# Fitting a nanobody to a DCN1-like protein

The target, a DCN1-like protein: MEKLKALLPRLEQELKDTAKFKDFYQFTFTFAKNPGQKGLDLEMAVAYWKLVLSGRFKFLDLWNTFLLEHHKRSIPRDTWNLLLDFGNTIADDMSNYDEEGAWPVLIDDFVEYARPVVTGGKRRNF

The starting nanobody: EVQLVESGGGVVQPGGSLRLSCAASGFTSGPRVMYWYRQAAGIERELIASILSWGLAVYVDSVKGRFTISRDNSENTMYLQMNSLRAEDTGLYYCAAGVSQYYDDESDGYWGQGTLVTVSS

Predicted structure:
């Protein structure tokens, strides 16, 4: 954590480039996970998301709340990688989310959780 | 088919130098992030250095200042220059490359077979 946090101020200009940021974001998963584990522990994933996605993902706090409330054990690499793409493409009311798309199940579940919240409760929760 | 092949390992005295190479082939475009790992006997494989496609290099403390990672994108080859080698640097050195954006857990990346570095008098 502290090594990556120390790098961020030095990289400010490079990380304005979207492709460079995407590479850095995906690298962060490998940097953060424990050796010999395929996934990233939830506590670590939340901490690193707060570090690297702050100001870059409008649903960051809601996403972290969802995960902590719904108890996921570890975060797969594909979910980590695709969250950035999700955040870059999703509308504020999530109206453009394609349930038939190739999103990880956890992101599908998040959208079902989040839609009532982001639309002001227009859809009933069940 | 994606392949990573390490070379350059050998036996060297303490304080000596070695340069490892990792040739990457089979990528549609060059790998975006490449890594060096090492494994000493009885220890889990550890990440020691990483290099992003745009040149950012990140090292663990035990090798910082002694090892330099670099890459030649025109030849799809990554290097590890190892200076001031110590006995504790002995181990198998593996290169690894990053994963696809849209694959499941089986997309952990690609690994070479390893090249042995032995630091002894």
């Amino acid at each position: 954590m502290e090594k990556l946090k120390a790098l961020l101020p030095r990289l400010e200009q490079e990380l304005k480039d979207t492709a460079k940021f995407k590479d850095f974001y995906q690298f962060t998963f490998t940097f953060a996970k424990n050796p010999g584990q395929k996934g990233l522990d939830l506590e670590m994933a939340v901490a690193y998301w707060k570090l690297v996605l702050s100001g870059r993902f409008k649903f960051l706090d809601l996403w972290n709340t969802f995960l902590l409330e719904h108890h996921k054990r570890s975060i797969p690499r594909d979910t980590w990688n695709l969250l950035l793409d999700f955040g870059n493409t999703i509308a504020d009311d999530m109206s453009n989310y394609d349930e038939e798309g190739a999103w990880p199940v956890l992101i599908d579940d998040f959208v079902e959780y989040a839609r009532p919240v982001v639309t002001g409760g227009k859809r009933r929760n069940f | 088919e994606v392949q990573l092949v390490e070379s350059g390992g050998g036996v060297v005295q303490p304080g000596g130098s070695l340069r490892l190479s990792c040739a990457a082939s089979g990528f549609t475009s060059g790998p975006r992030v490449m890594y060096w790992y090492r494994q000493a006997a009885g220890i889990e494989r550890e990440l020691i250095a990483s290099i992003l496609s745009w040149g950012l290099a990140v090292y663990v403390d035990s090798v910082k200042g002694r090892f330099t990672i670099s890459r030649d994108n025109s030849e799809n080859t990554m290097y590890l220059q190892m200076n001031s080698l110590r006995a504790e640097d002995t181990g198998l050195y593996y290169c690894a490359a990053g994963v696809s954006q849209y694959y499941d857990d089986e997309s952990d990346g690609y690994w070479g077979q390893g090249t042995l570095v032995t630091v002894s008098s």

The site is largely helical. The target's Leu11, Phe24, Phe27 and Phe31 form a hydrophobic patch, covered mainly by the binder's CDR2 loop and bordered by the target's acidic Asp23. CDR1 sits alongside, while CDR3 reaches toward target Lys22, Asp78 and Leu82. Numbering runs sequentially along each chain, without an antibody scheme.

Every structure and outcome here is a computed prediction, untested by experiment.

## Around the target's Phe27 and the binder's CDR3

Problem: What's the likely effect of S50L with Q101V on the starting nanobody?

Solution: A predicted loss in binding. Binder Ser50 rests against target Phe27, where leucine may be too bulky, and valine cannot keep Gln101's hydrogen bond to target Lys22. No reliable pose emerges to test either idea, and the start remains the current lead.

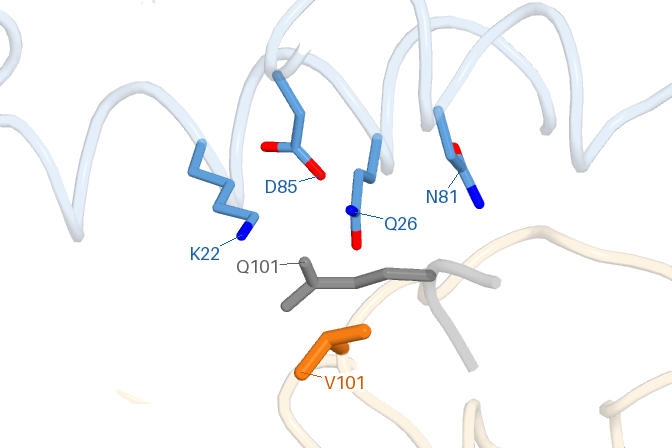
Q101V near target Lys22, Gln26, Asn81 and Asp85, with the old side chain gray, the new one orange and target residues blue. Dashes in these pictures mark polar contacts in a single prediction; a bond that most other predictions lack is treated as absent in the text.

Problem: Does the V33P, Y103E variant lose or gain affinity relative to the current lead?

Solution: It gains predicted affinity and becomes the current lead. In CDR1, Pro33 meets target Asp23, whereas valine met Phe27. CDR3 position 103 gives up a glancing contact with target Asp78. Asp23 also trades its salt bridge with binder Arg32 for a backbone hydrogen bond from Ser53 and packing from Trp54. That rearrangement may help, but neither replacement can be credited alone.

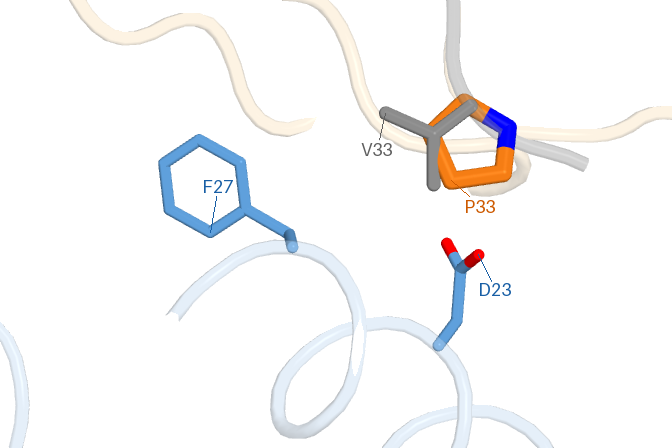
V33P beside target Asp23 and Phe27.

Problem: Does the P31D, E103S variant hold on to the target more tightly?

Solution: Yes, as modelled, and both replacements carry forward. Neither position makes lasting contact with the target before or after, so the contacts leave this gain unexplained.

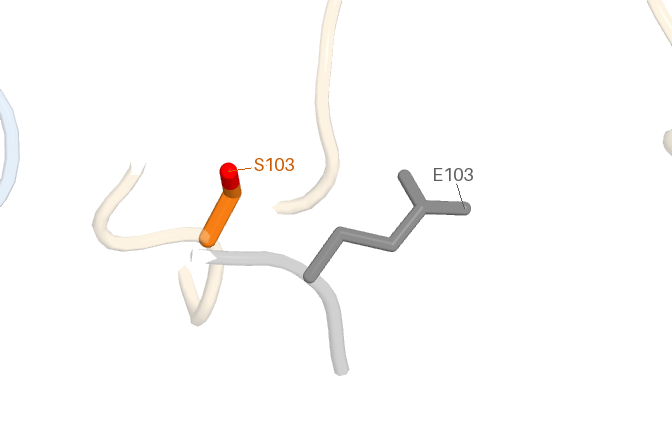
E103S, with no target residue close enough to draw.

## CDR2 and the helical patch

Problem: If S53R and W54A go into the binder, is the complex more or less stable?

Solution: Much less stable, by prediction. Arg53 forms a salt bridge with target Asp23, but alanine gives up Trp54's packing across target Leu11, Glu14, Leu15 and Lys20, and the binder shifts. The new charge pair seemingly cannot make up for that broad ring.

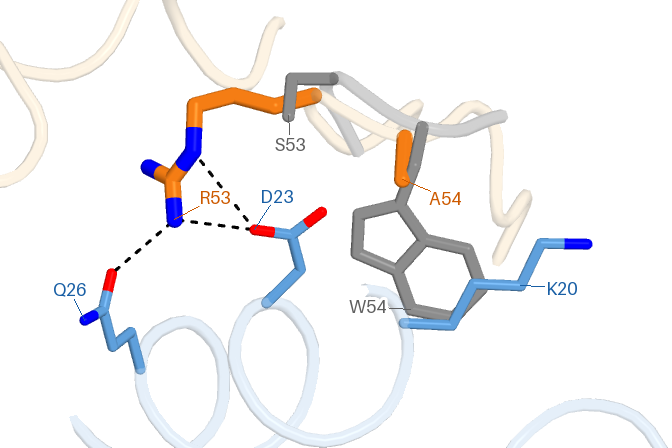
W54A and S53R near target Lys20, Asp23 and Gln26.

Problem: With L52W and V99Q, is binding tightened or loosened?

Solution: Greatly loosened in the prediction, with no dependable pose. Binder Leu52 nestles against target Phe24 and Phe27, where tryptophan may not fit. Val99 in CDR3 only grazes target Arg77, though its replacement could contribute.

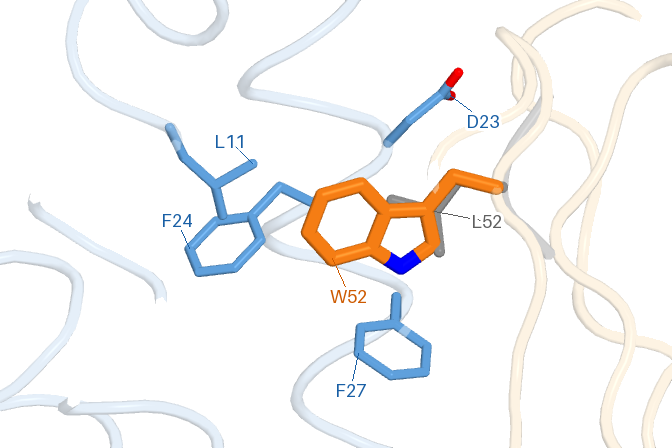
L52W among target Leu11, Asp23, Phe24 and Phe27.

Problem: Does W54Y with L56W favor or disfavor binding?

Solution: It strongly disfavors predicted binding, leaving the pose uncertain. Binder Trp54 hydrogen-bonds to the backbone of target Lys20, and Leu56 lies against target Leu11 and Phe24. Both new side chains are aromatic, so shape may matter here as much as hydrophobicity.

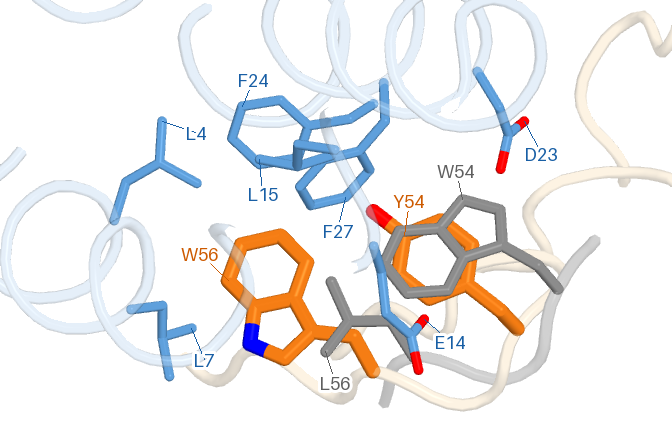
W54Y and L56W near target Leu7, Glu14, Leu15 and Phe24.

Problem: What's the likely effect of S53I with W54H?

Solution: An expected loss in binding. Isoleucine drops Ser53's hydrogen bonds to target Asp23. His54 bonds to Asp23 and touches target Ala19, but leaves tryptophan's hydrophobic partners as the binder moves. Those substitute contacts may soften the loss.

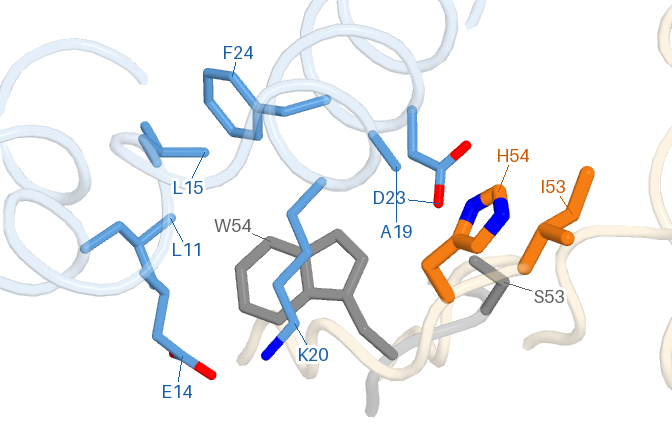
W54H and S53I near target Leu15, Ala19, Lys20 and Asp23.

Problem: Does the W54S, V99N variant lose or gain affinity?

Solution: Its computed affinity falls sharply, and it cannot be placed reliably. Serine is far too small to span the surface under binder Trp54, a likelier cause than disturbing Val99's faint contact with target Arg77.

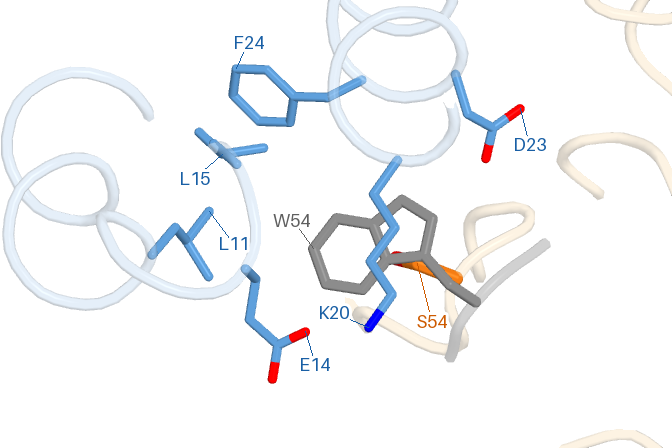
W54S near target Leu11, Glu14, Leu15 and Lys20.

Problem: Does the L52H, E106D variant grip the target more tightly?

Solution: No, its modelled grip loosens greatly. His52 hydrogen-bonds to target Asp23 but loses leucine's contact with Phe24. The pose changes, and binder Trp54 loses its bond to target Lys20. Asp106 in CDR3 gains a salt bridge with target Arg77, apparently too little to offset a polar ring in the hydrophobic patch.

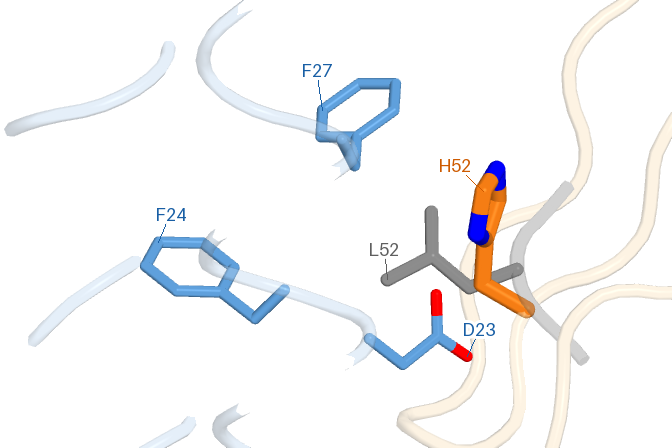
L52H beside target Asp23, Phe24 and Phe27.

Problem: If L56K and V99T go in, is the complex more or less stable?

Solution: It is predicted to be far less stable, and no trustworthy pose results. Lysine would bring a charge to where binder Leu56 covers target Leu11 and Phe24. That probably costs more than placing threonine at the peripheral position 99.

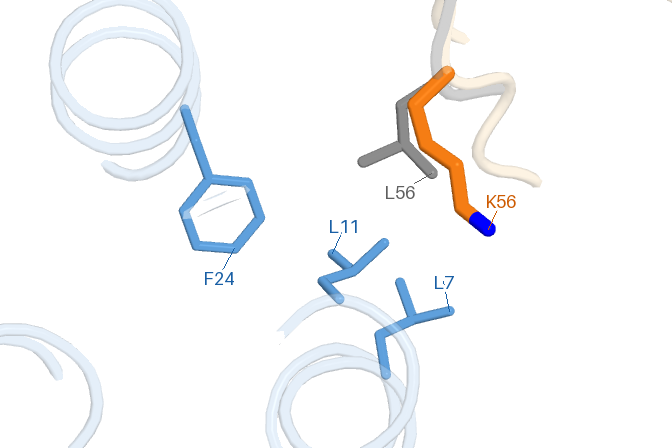
L56K near target Leu7, Leu11 and Phe24.

Problem: With L52H and W54Q, is binding tightened or loosened?

Solution: Severely loosened, as computed. The pose is unresolved, but both replacements put polar groups where the binder covered target Phe24, Phe27, Leu11 and Leu15, plausibly weakening two anchors at once.

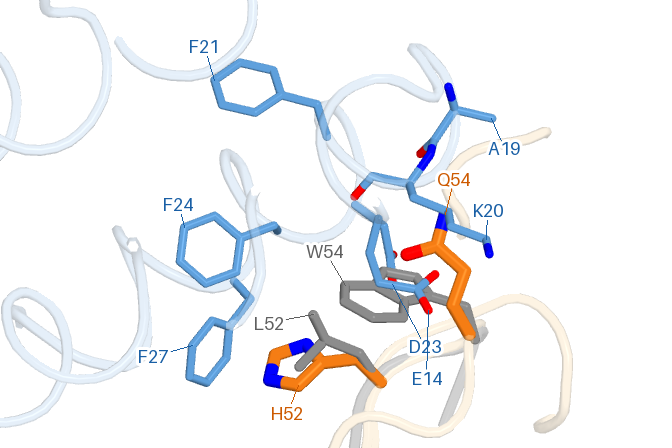
W54Q and L52H near target Lys20, Asp23, Phe24 and Phe27.

## CDR3 and its neighboring loops

Problem: Does G98V with E106D favor or disfavor binding?

Solution: It strongly favors predicted binding, and this variant becomes the current lead. Two CDR3 positions that lacked stable contacts now engage: Val98 against target Arg77, and Asp106 against target Lys38. Binder Pro33, Tyr37 and Gln101 also pick up target Phe27, Pro35 and Gln26, respectively. The wider interface may explain the gain, which belongs to the pair.

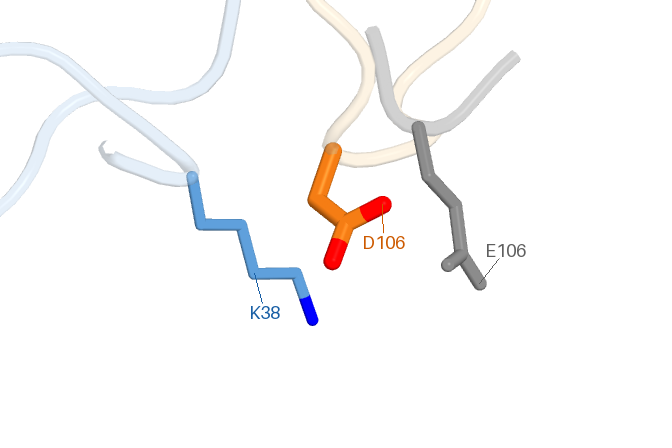
E106D beside target Lys38.

Problem: What's the likely effect of P33I with Y59K?

Solution: Predicted binding declines. Ile33 adds contact with target Gln26, but CDR2 position 59 loses its backbone hydrogen bond to target Lys3, perhaps because the lysines repel. Binder Trp54 and Val58 also part from target Leu15 and Phe31, respectively.

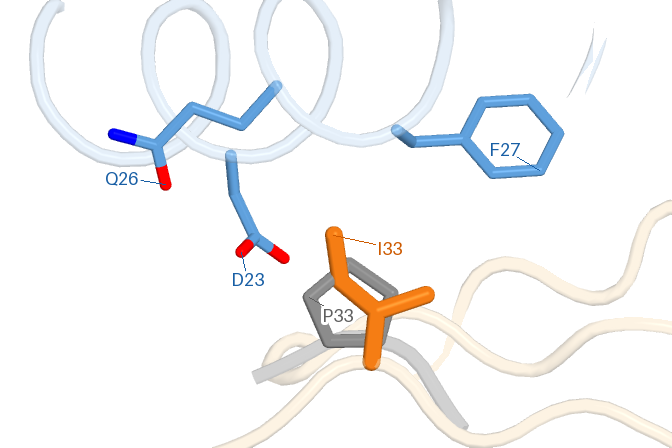
P33I beside target Asp23, Gln26 and Phe27.

Problem: Does the S53H, W54N variant lose or gain affinity?

Solution: It loses a great deal of predicted affinity and has no convincing pose. The replacements remove both the serine that bonds to target Asp23 and the ring that lies across target Glu14, Leu15 and Lys20, so either could matter.

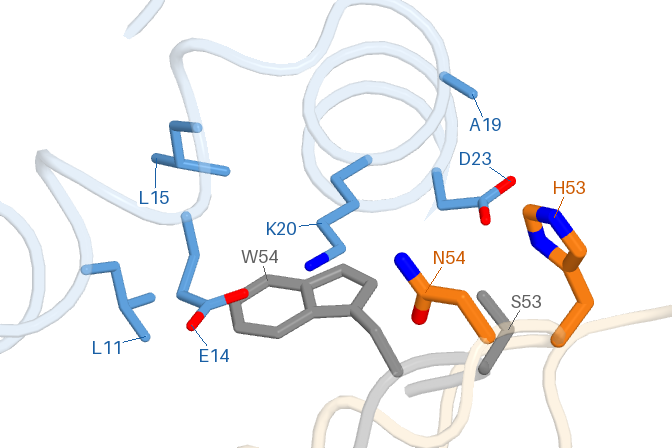
W54N and S53H near target Glu14, Leu15, Lys20 and Asp23.

Problem: Does the V98R, Y102D variant hold on more tightly?

Solution: No, its computed hold is much weaker. Arg98 puts positive charge beside target Arg77. Asp102 merely brushes target Asp78, surrendering tyrosine's hydrogen bond to target Lys22 and its packing against Asn81 and Leu82. Repulsion and lost packing may both contribute.

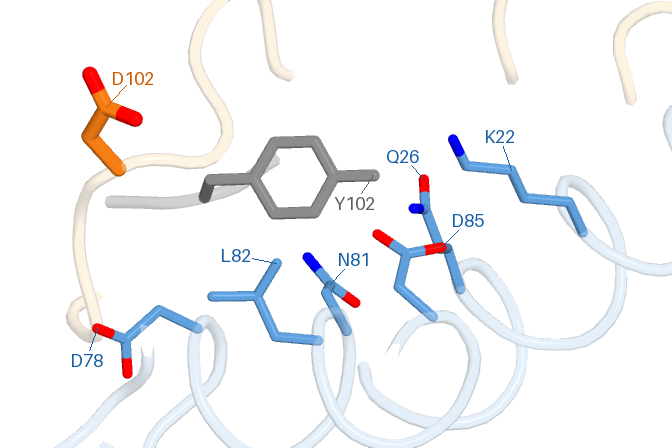
Y102D near target Lys22, Asp78, Asn81 and Leu82.

## The whole interface

The best design overall carries P31D, V33P, G98V, Y103S and E106D, and is predicted to bind far better than the start.

Its sequence: EVQLVESGGGVVQPGGSLRLSCAASGFTSGDRPMYWYRQAAGIERELIASILSWGLAVYVDSVKGRFTISRDNSENTMYLQMNSLRAEDTGLYYCAAVVSQYSDDDSDGYWGQGTLVTVSS

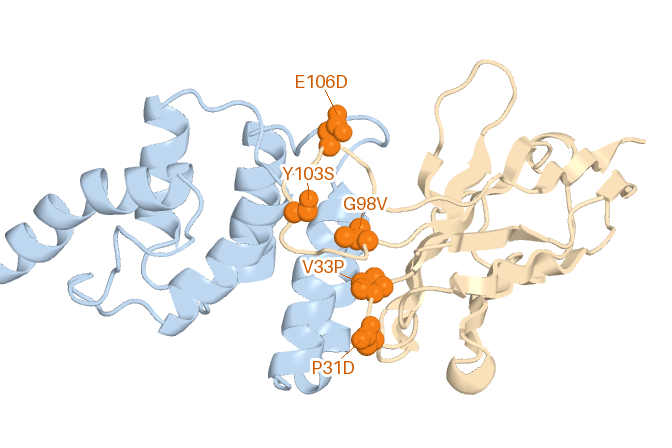
The final complex, with the target pale blue, the binder pale orange and side chains that differ from the start as orange spheres.

The predictions favor a hydrophobic, closely fitted CDR2: leucines at 52 and 56 against target Phe24, Val58 over Phe27 and Phe31, and tryptophan at 54 for broad packing plus a hydrogen bond. Every variant replacing Leu52, Trp54 or Leu56 fares worse, although each carries two replacements. Around this core, binder Ser53, Tyr35 and the Tyr59 backbone hydrogen-bond to target Asp23, Thr30 and Lys3, respectively, while the compact Pro33 meets target Asp23 and Phe27.

In CDR3, they favor an uncharged valine at 98 beside target Arg77, together with aspartate at 106 near Lys38 and tyrosine at 102 against Leu82. They argue against extra bulk or polarity at binder positions 52 and 56, smaller side chains at 54, and like charges facing target Arg77 or Asp78.